Mutating a minibinder against an antitoxin domain protein

The target was the antitoxin Xre/MbcA/ParS-like toxin-binding domain-containing protein from Actinomycetes.

Target sequence: MSANPARRSTAAKSTTPKSAATVTVGGKVVDITRFRTEVLIERAGSVTAAAELLGVSKSQPSRWRTGEETPSPEKARALNDLEHVFSRAALIFEPDVIKDWMTGPNSYLQGARPIDVLRRRGVSEVLDALDAAEQIAFG

Starting binder sequence: MSLKKIIKIYKEFVKEELADDPEMKEIFEEYIRLMEELVDVDDKGVMKIMPPLSYLLNIYEARR

Structure prediction before any mutation:
Amino acid sequence: MSANPARRSTAAKSTTPKSAATVTVGGKVVDITRFRTEVLIERAGSVTAAAELLGVSKSQPSRWRTGEETPSPEKARALNDLEHVFSRAALIFEPDVIKDWMTGPNSYLQGARPIDVLRRRGVSEVLDALDAAEQIAFG
Amino acid sequence: MSLKKIIKIYKEFVKEELADDPEMKEIFEEYIRLMEELVDVDDKGVMKIMPPLSYLLNIYEARR
Repeated sequence: MSANPARRSTAAKSTTPKSAATVTVGGKVVDITRFRTEVLIERAGSVTAAAELLGVSKSQPSRWRTGEETPSPEKARALNDLEHVFSRAALIFEPDVIKDWMTGPNSYLQGARPIDVLRRRGVSEVLDALDAAEQIAFG
Repeated sequence: MSLKKIIKIYKEFVKEELADDPEMKEIFEEYIRLMEELVDVDDKGVMKIMPPLSYLLNIYEARR
């Protein structure tokens, strides 16, 4: 039995973006980039924390979020990779621990920090380290 | 971090940016509805839904 009255899901909009970006590439890329950037900021806890994880200036995530700037292909991949890493890590760690795990030395990674491995070698080894951590935590 | 805020971000994206792809929009809306049902009782259930959504977003981005 699940009959719920309608709920108001709006009224949280503080700005309405009026992108003048090109319709073919800039608009679509900017929209997905905006979404990923907003999610990363919330997962990392702040714009500053997101910038640190991405290895970019503190202002860049805000400019990506508004569509004022488009990240390089490398940084767009980093956004995608971080989204996957955070989503996977949340099955193992409390949300406020994930950033500390990313930035602390990791024995599976031979003492390297997962964030450094992500930046230098890509996402696969970081996901493997998470699989190893899950085995220890739950297995 | 707030799972409710993340779900709200997903809802806004789906509503505003997937209007031109009603089949993909419907799929995302089903996953969002599931996350909303779970968020107060099973945070790990919500987290299990996010990797499939990330994969679908990559497909959407590639196809446009």

All structures and binding effects described here were predicted by computation, and none was measured in a laboratory.

Round 1. The binder received p.Ser2Asp, p.Ile9Asp and p.Phe13Glu in helix 1 and p.Lys44Arg in helix 3. The variant was a poorer predicted binder than the starting design, which remained the parent sequence. Neither could be placed reliably on the target, so contacts offered no explanation. Replacing two hydrophobic side chains a helical turn apart with acids may have spoiled a packing surface.

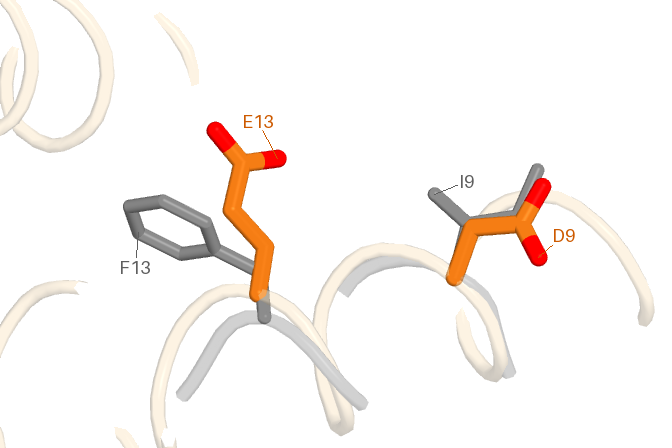
Close-up of p.Ile9Asp and p.Phe13Glu, with old side chains gray and new ones orange; target residues, blue when present, were too distant to draw. These views use one predicted model apiece and draw its polar contacts as dashes; the description keeps to bonds found in a majority of the models.

Round 2. Combining p.Glu17Arg in helix 1 with p.Glu61Tyr in helix 3 gave a poorer predicted binder than the parent sequence. One mutation reversed a charge and the other exchanged an acid for an aromatic ring, but no dependable binding mode emerged. Both were dropped.

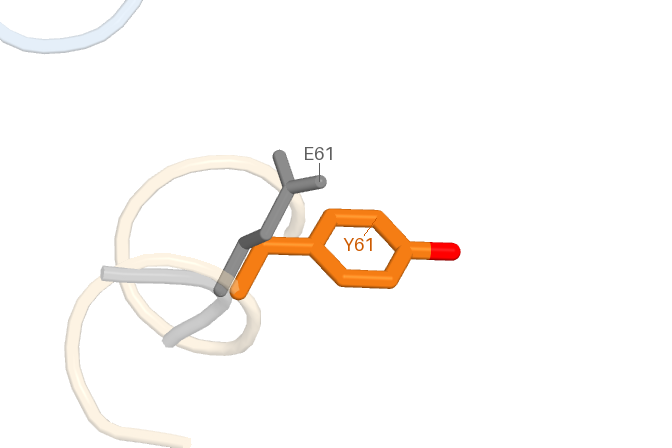
Close-up of p.Glu61Tyr, with no target residue near enough to draw.

Round 3. With p.Glu16Ser in helix 1 and p.Asn58His and p.Glu61Leu in helix 3, the design was a poorer predicted binder. It shed two negative charges, yet its position on the target stayed uncertain, and the parent sequence was retained.

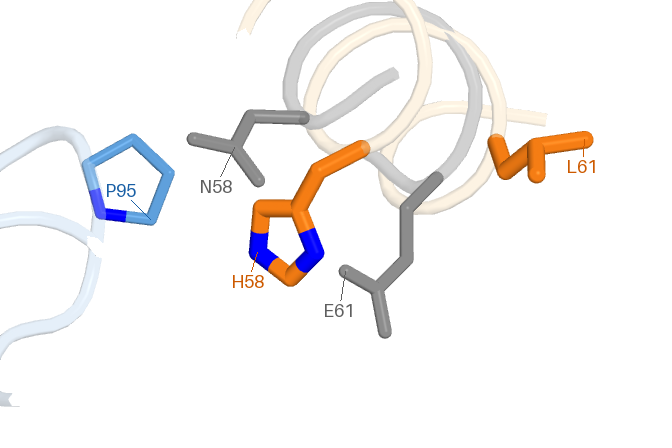
Close-up of p.Asn58His and p.Glu61Leu with target Pro95.

Round 4. The helix 3 mutations p.Lys48Arg and p.Glu61Ala left predicted binding about the same. The first preserved a positive charge, while the second trimmed an acid to a small, helix-friendly residue. The complex remained ill defined, and neither was carried forward.

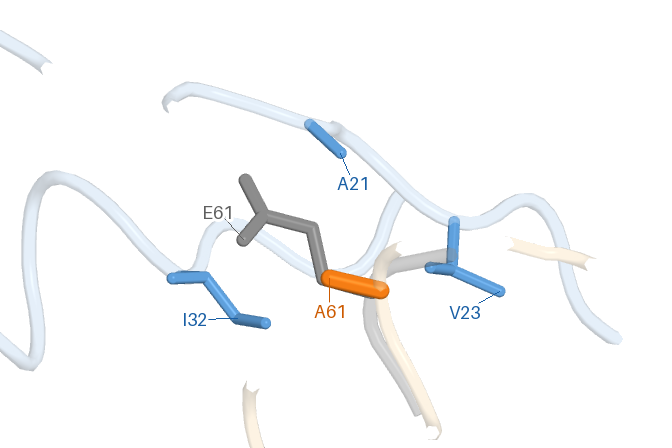
Close-up of p.Glu61Ala with target Ala21, Val23 and Ile32.

Round 5. Helix 1 took p.Phe13Leu and p.Glu16Phe, and helix 3 took p.Glu61Ile. The result was a poorer predicted binder and was discarded. Exchanging two acids for hydrophobic residues did not, in this combination, settle the binder on a site.

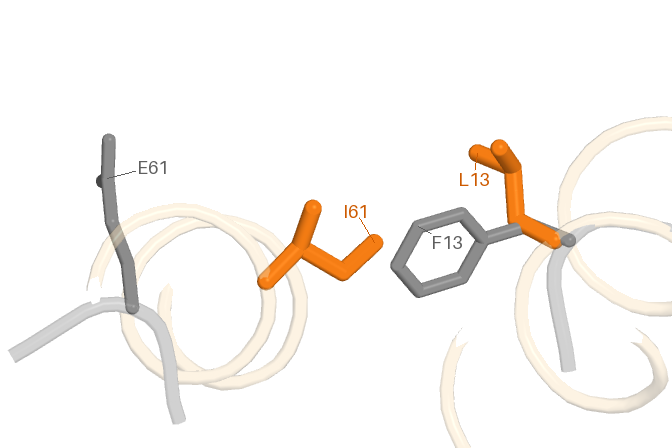
Close-up of p.Glu61Ile and p.Phe13Leu, with no target residue within drawing range.

Round 6. The pair p.Tyr10Pro in helix 1 and p.Tyr60Phe in helix 3 made a poorer predicted binder, so the parent sequence stood. There were no trustworthy contacts to compare. Proline lacks the backbone amide hydrogen that a helix relies on and may have distorted helix 1, though its effect was not tested separately.

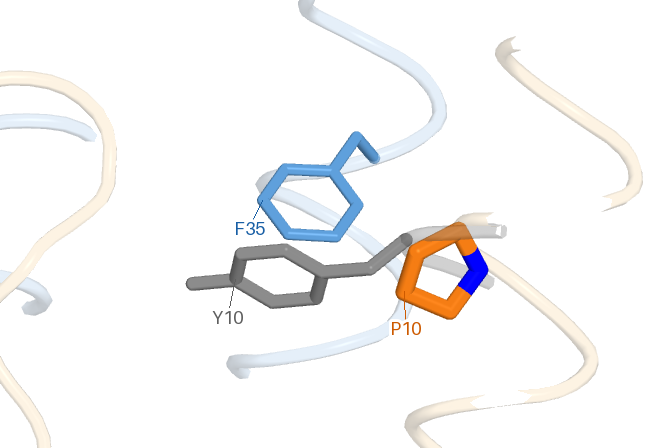
Close-up of p.Tyr10Pro with target Phe35.

Round 7. After p.Ser2Asn and p.Glu12Tyr, both in helix 1, predicted binding was essentially unchanged. A polar exchange near the amino terminus and a new aromatic ring still yielded no convincing placement. Neither mutation was kept.

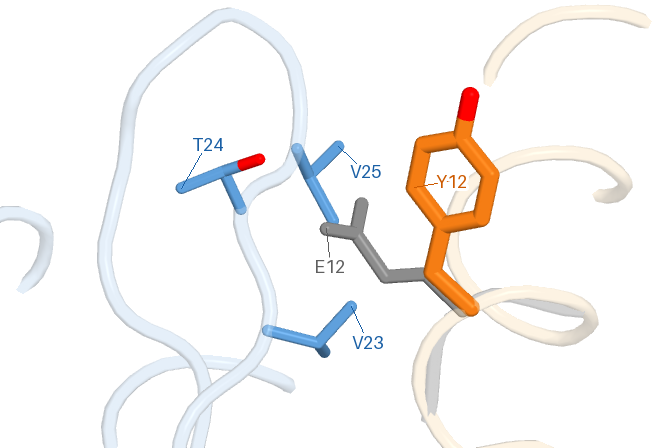
Close-up of p.Glu12Tyr with target Val23, Thr24 and Val25.

Round 8. Introducing p.Glu17Lys in helix 1 and p.Pro51Met in helix 3 produced a poorer predicted binder, which was set aside. Removing a proline might be expected to steady a helix, but no benefit showed alongside this charge reversal. The modelled complex was too uncertain to say why.

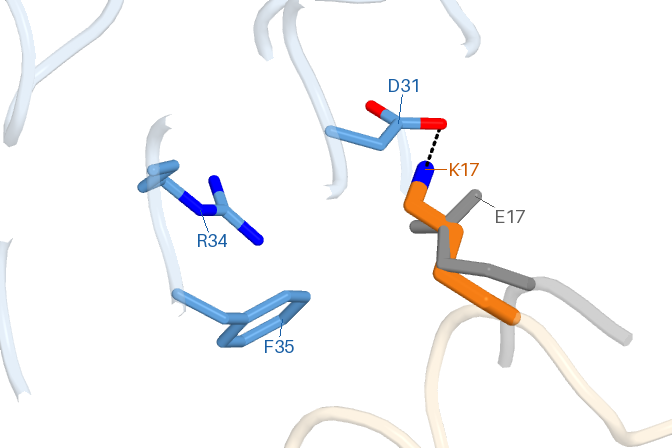
Close-up of p.Glu17Lys with target Asp31, Arg34 and Phe35.

Round 9. This round joined p.Ser2Met in helix 1 to p.Lys44Ser, p.Pro51Leu and p.Ser54Arg in helix 3. The variant was a far better predicted binder and became the parent sequence. For the first time, the binder had a well-defined position on the target.

Binder Arg54 formed a salt bridge with target Glu83, hydrogen-bonded to the backbone and side chain of target Asn80 and to His84, and lay against Glu83 and His84. Arginine's long reach and multiple hydrogen-bond donors appeared to suit this polar patch, despite the nearby positive charge of target Arg36. Binder Leu51 rested on target Ser87 and Leu91, and may also have made a more regular helix than proline allowed. Binder Met2 packed against target Glu42, whereas Ser44 found no lasting partner. Because the four mutations arrived together, none could be given the credit alone.

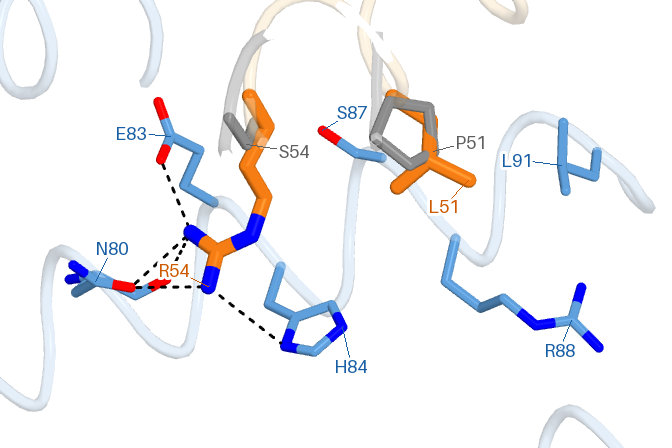
Close-up of p.Ser54Arg and p.Pro51Leu with target Asn80, Glu83, His84, Ser87, Arg88 and Leu91.

Round 10. The mutations p.Ile9Leu in helix 1 and p.Arg64Lys in the terminal loop gave a comparable predicted binder and were not adopted. Binder Leu9 covered target Phe35, Glu38 and Val39 just as isoleucine had, suggesting that this largely nonpolar patch accepted either shape. Binder Lys64, like the arginine before it, lay against target Lys28, with their positive charges close together. An added contact between binder Met50 and target Arg43 brought no evident net gain.

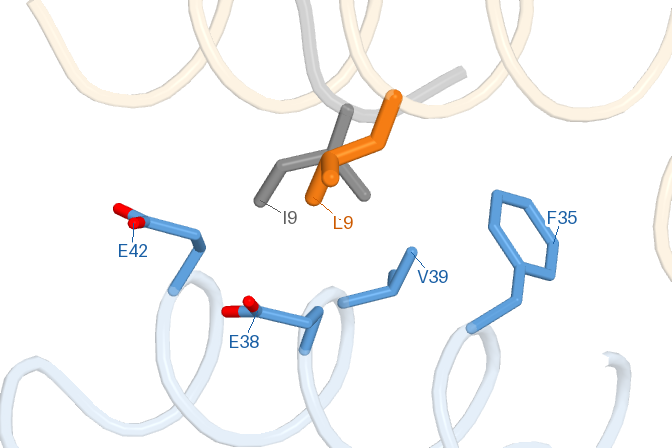
Close-up of p.Ile9Leu with target Phe35, Glu38, Val39 and Glu42.

Round 11. The variant carried p.Lys5Tyr and p.Ile9Asn in helix 1, p.Arg54His in helix 3 and p.Arg64Asp in the terminal loop. It was a far poorer predicted binder and was rejected. In the parent sequence, binder Lys5 and Arg64 had touched target Glu42 and Lys28, respectively, but now no reliable arrangement remained. Polar asparagine was probably a weak substitute for isoleucine against target Phe35 and Val39. Histidine, shorter than arginine and mostly neutral, was unlikely to preserve the salt bridge to target Glu83. Any of the four mutations could have contributed.

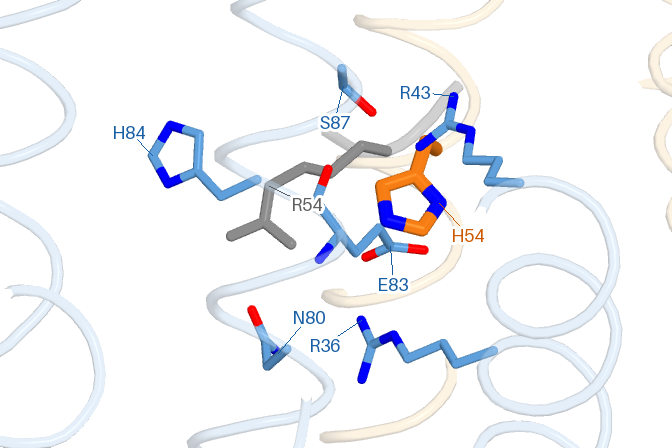
Close-up of p.Arg54His, overlaid on the parent complex, with target Arg36, Arg43, Asn80, Glu83, His84 and Ser87.

Round 12. Applying p.Lys5His and p.Glu16Tyr in helix 1 with p.Arg54Thr in helix 3 yielded a poorer predicted binder, and the parent sequence was kept. Binder His5 added a hydrogen bond to target Glu42, Tyr16 reached target Val30 where glutamate had lacked a steady partner, and Tyr55 met target His84. Binder Thr54 still packed against target Glu83 and His84, and hydrogen-bonded to Glu83 and Ser87. However, the salt bridge and the hydrogen bonds to target Asn80 and His84 were gone, as was the contact of binder Ile9 with target Val39. The new contacts apparently did not make up for those lost.

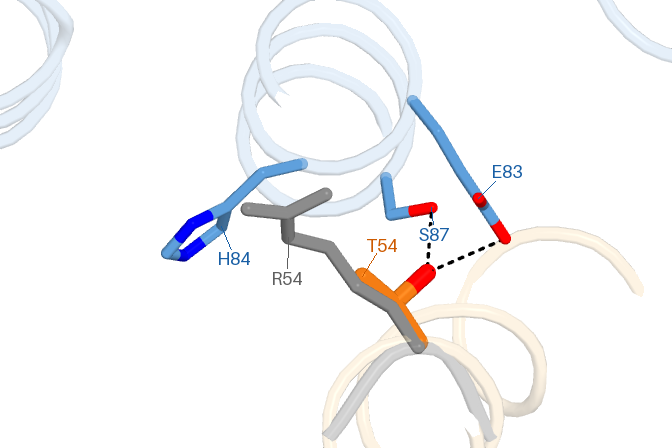
Close-up of p.Arg54Thr with target Glu83, His84 and Ser87.

Round 13. Together, p.Phe13Arg in helix 1 and p.Lys48Gly in helix 3 made a much poorer predicted binder, and both were dropped. Binder Phe13 had sat against target Ile32 and Phe35, and Lys48 against target Leu91, while the variant could no longer be placed with confidence. Plausibly, arginine brought a charge to a hydrophobic patch, and glycine both removed a packing side chain and loosened the helix.

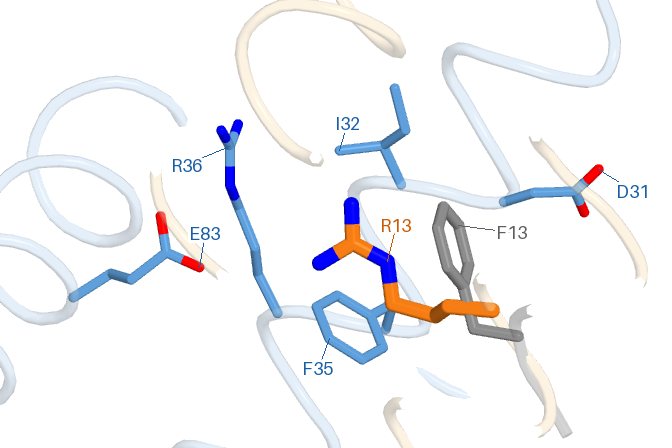
Close-up of p.Phe13Arg, overlaid on the parent complex, with target Asp31, Ile32, Phe35, Arg36 and Glu83.

Round 14. With p.Glu17Ser in helix 1 and p.Met47Asn in helix 3, the design was a better predicted binder and replaced the parent sequence. Binder Glu17 had pressed against target Asp31, one acid beside another. Serine only grazed that residue, which probably relieved the repulsion. Binder Asn47 kept methionine's contact with target Ala90 but gave up Pro95. Elsewhere, binder Ile6 gained packing against target Val39 and Arg43, while Arg54 lost its packing against target Glu83. The two mutations' contributions were not separated.

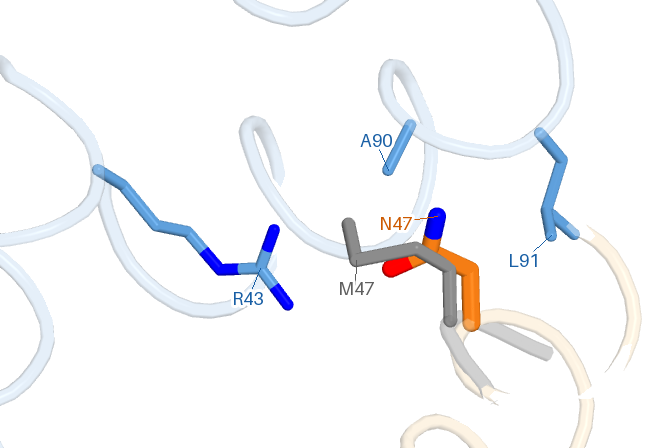
Close-up of p.Met47Asn with target Arg43, Ala90 and Leu91.

Round 15. Helix 1 received p.Ile9Val, and helix 3 received p.Leu51Glu, p.Asn58Pro and p.Tyr60Phe. The outcome was a far poorer predicted binder with no dependable placement, and it was discarded. Glutamate put a charge where binder Leu51 had met target Ser87 and Leu91. Proline removed the side chain through which binder Asn58 had hydrogen-bonded to target Arg36, and may have bent helix 3. These seemed the likelier causes, although the milder changes also affected interface residues: binder Ile9 had covered target Phe35, Glu38 and Val39, and Tyr60 had touched target Ile32.

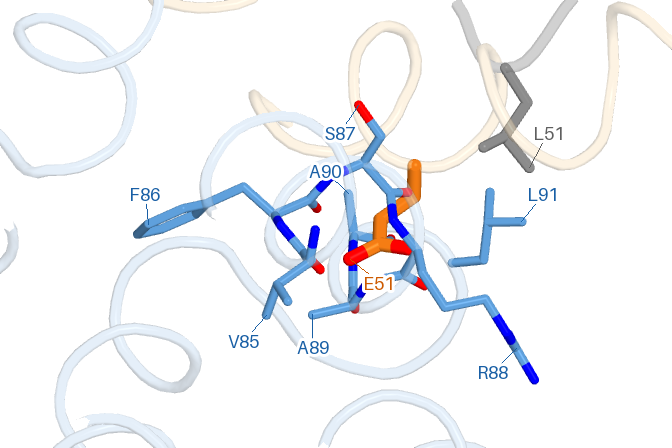
Close-up of p.Leu51Glu, overlaid on the parent complex, with target Val85 through Leu91.

Round 16. Three helix 3 mutations, p.Ser44Lys, p.Tyr55Asn and p.Tyr60Trp, gave a better predicted binder that became the parent sequence. Binder Trp60 retained tyrosine's contact with target Ile32 and added packing and a backbone hydrogen bond with target Lys28. Its larger ring system may have spanned those two residues more fully. Binder Lys44, a return to the starting residue, just brushed target Leu91, and Asn55 just brushed target His84; neither predecessor had held a steady contact. Binder Arg54 gained packing against target Ser87 and Asn58 gained a hydrogen bond to target Asn80, while Leu51 lost target Leu91. Tryptophan made the most visible change, but was not tested alone.

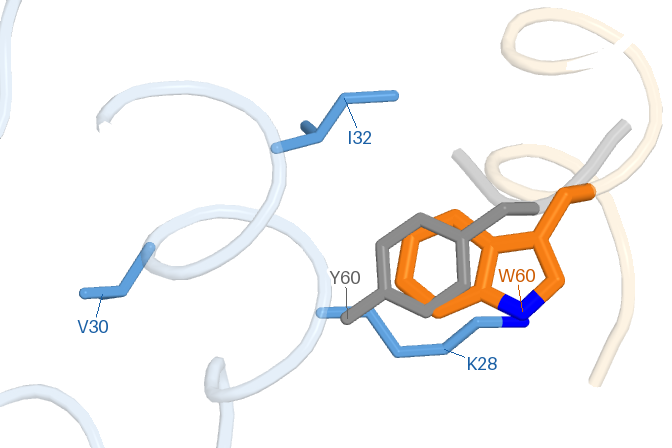
Close-up of p.Tyr60Trp with target Lys28, Val30 and Ile32.

Round 17. Pairing p.Ile9Arg in helix 1 with p.Trp60Asn in helix 3 produced a far poorer predicted binder, so the parent sequence stayed. The binder sat differently on the target. Instead of covering target Phe35, Glu38 and Val39, binder Arg9 formed salt bridges with target Glu42 and Asp96, hydrogen-bonded to the Glu42 backbone and touched Pro95. Binder Asn60 hydrogen-bonded to target Thr22 in place of the contacts with Lys28 and Ile32. These polar interactions apparently could not replace two hydrophobic anchors.

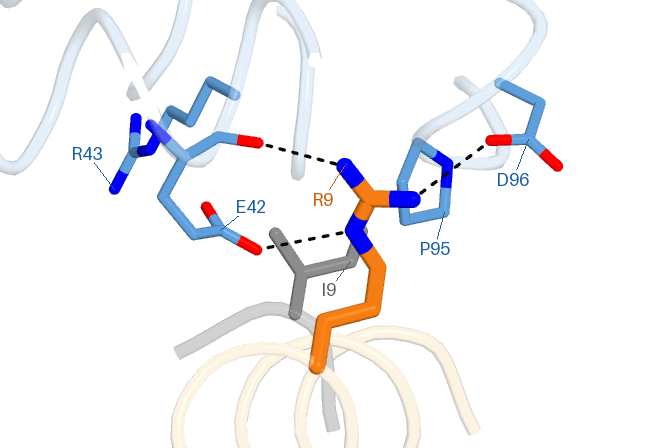
Close-up of p.Ile9Arg with target Glu42, Arg43, Pro95 and Asp96.

The best design overall came from round 16 and was a far better predicted binder than the start, with a confidently modelled interface. It carried p.Ser2Met, p.Glu17Ser, p.Met47Asn, p.Pro51Leu, p.Ser54Arg, p.Tyr55Asn and p.Tyr60Trp.

Final binder sequence: MMLKKIIKIYKEFVKESLADDPEMKEIFEEYIRLMEELVDVDDKGVNKIMLPLRNLLNIWEARR

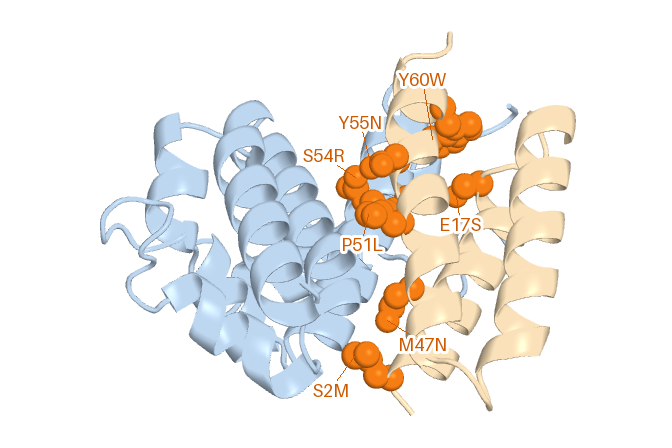
The whole final complex, with the target pale blue, the binder pale orange and side chains that differ from the start as orange spheres.

On binder helix 1, the predictions favored a hydrophobic face. In the final model, Ile6, Ile9, Tyr10 and Phe13 covered the surface around target Phe35 and Val39, while Met2 and Lys5 lay against target Glu42. Position 9 appeared to suit isoleucine or leucine, and position 13 its original phenylalanine. At the polar edge, binder Glu16 paired with target Arg34, and small, neutral Ser17 hydrogen-bonded to target Asp31.

On binder helix 3, the predictions favored arginine at 54 for target Asn80, Glu83 and His84, leucine at 51 against target Ser87 and Arg88, and a large aromatic at 60 over target Lys28 and Ile32. Binder Asn47 hydrogen-bonded to target Arg43, and Asn58 to target Arg36 and Asn80. Binder Lys48 rested on target Leu91, and Glu61 formed a salt bridge with target Arg36.

The predictions disfavored designs with polar or charged residues at binder positions 9, 13 or 51, a shorter residue at 54, a small polar residue at 60, an acid facing target Asp31, or new proline or glycine within the contacting helices. Every round changed several residues, so these preferences remained inferences from combinations of mutations.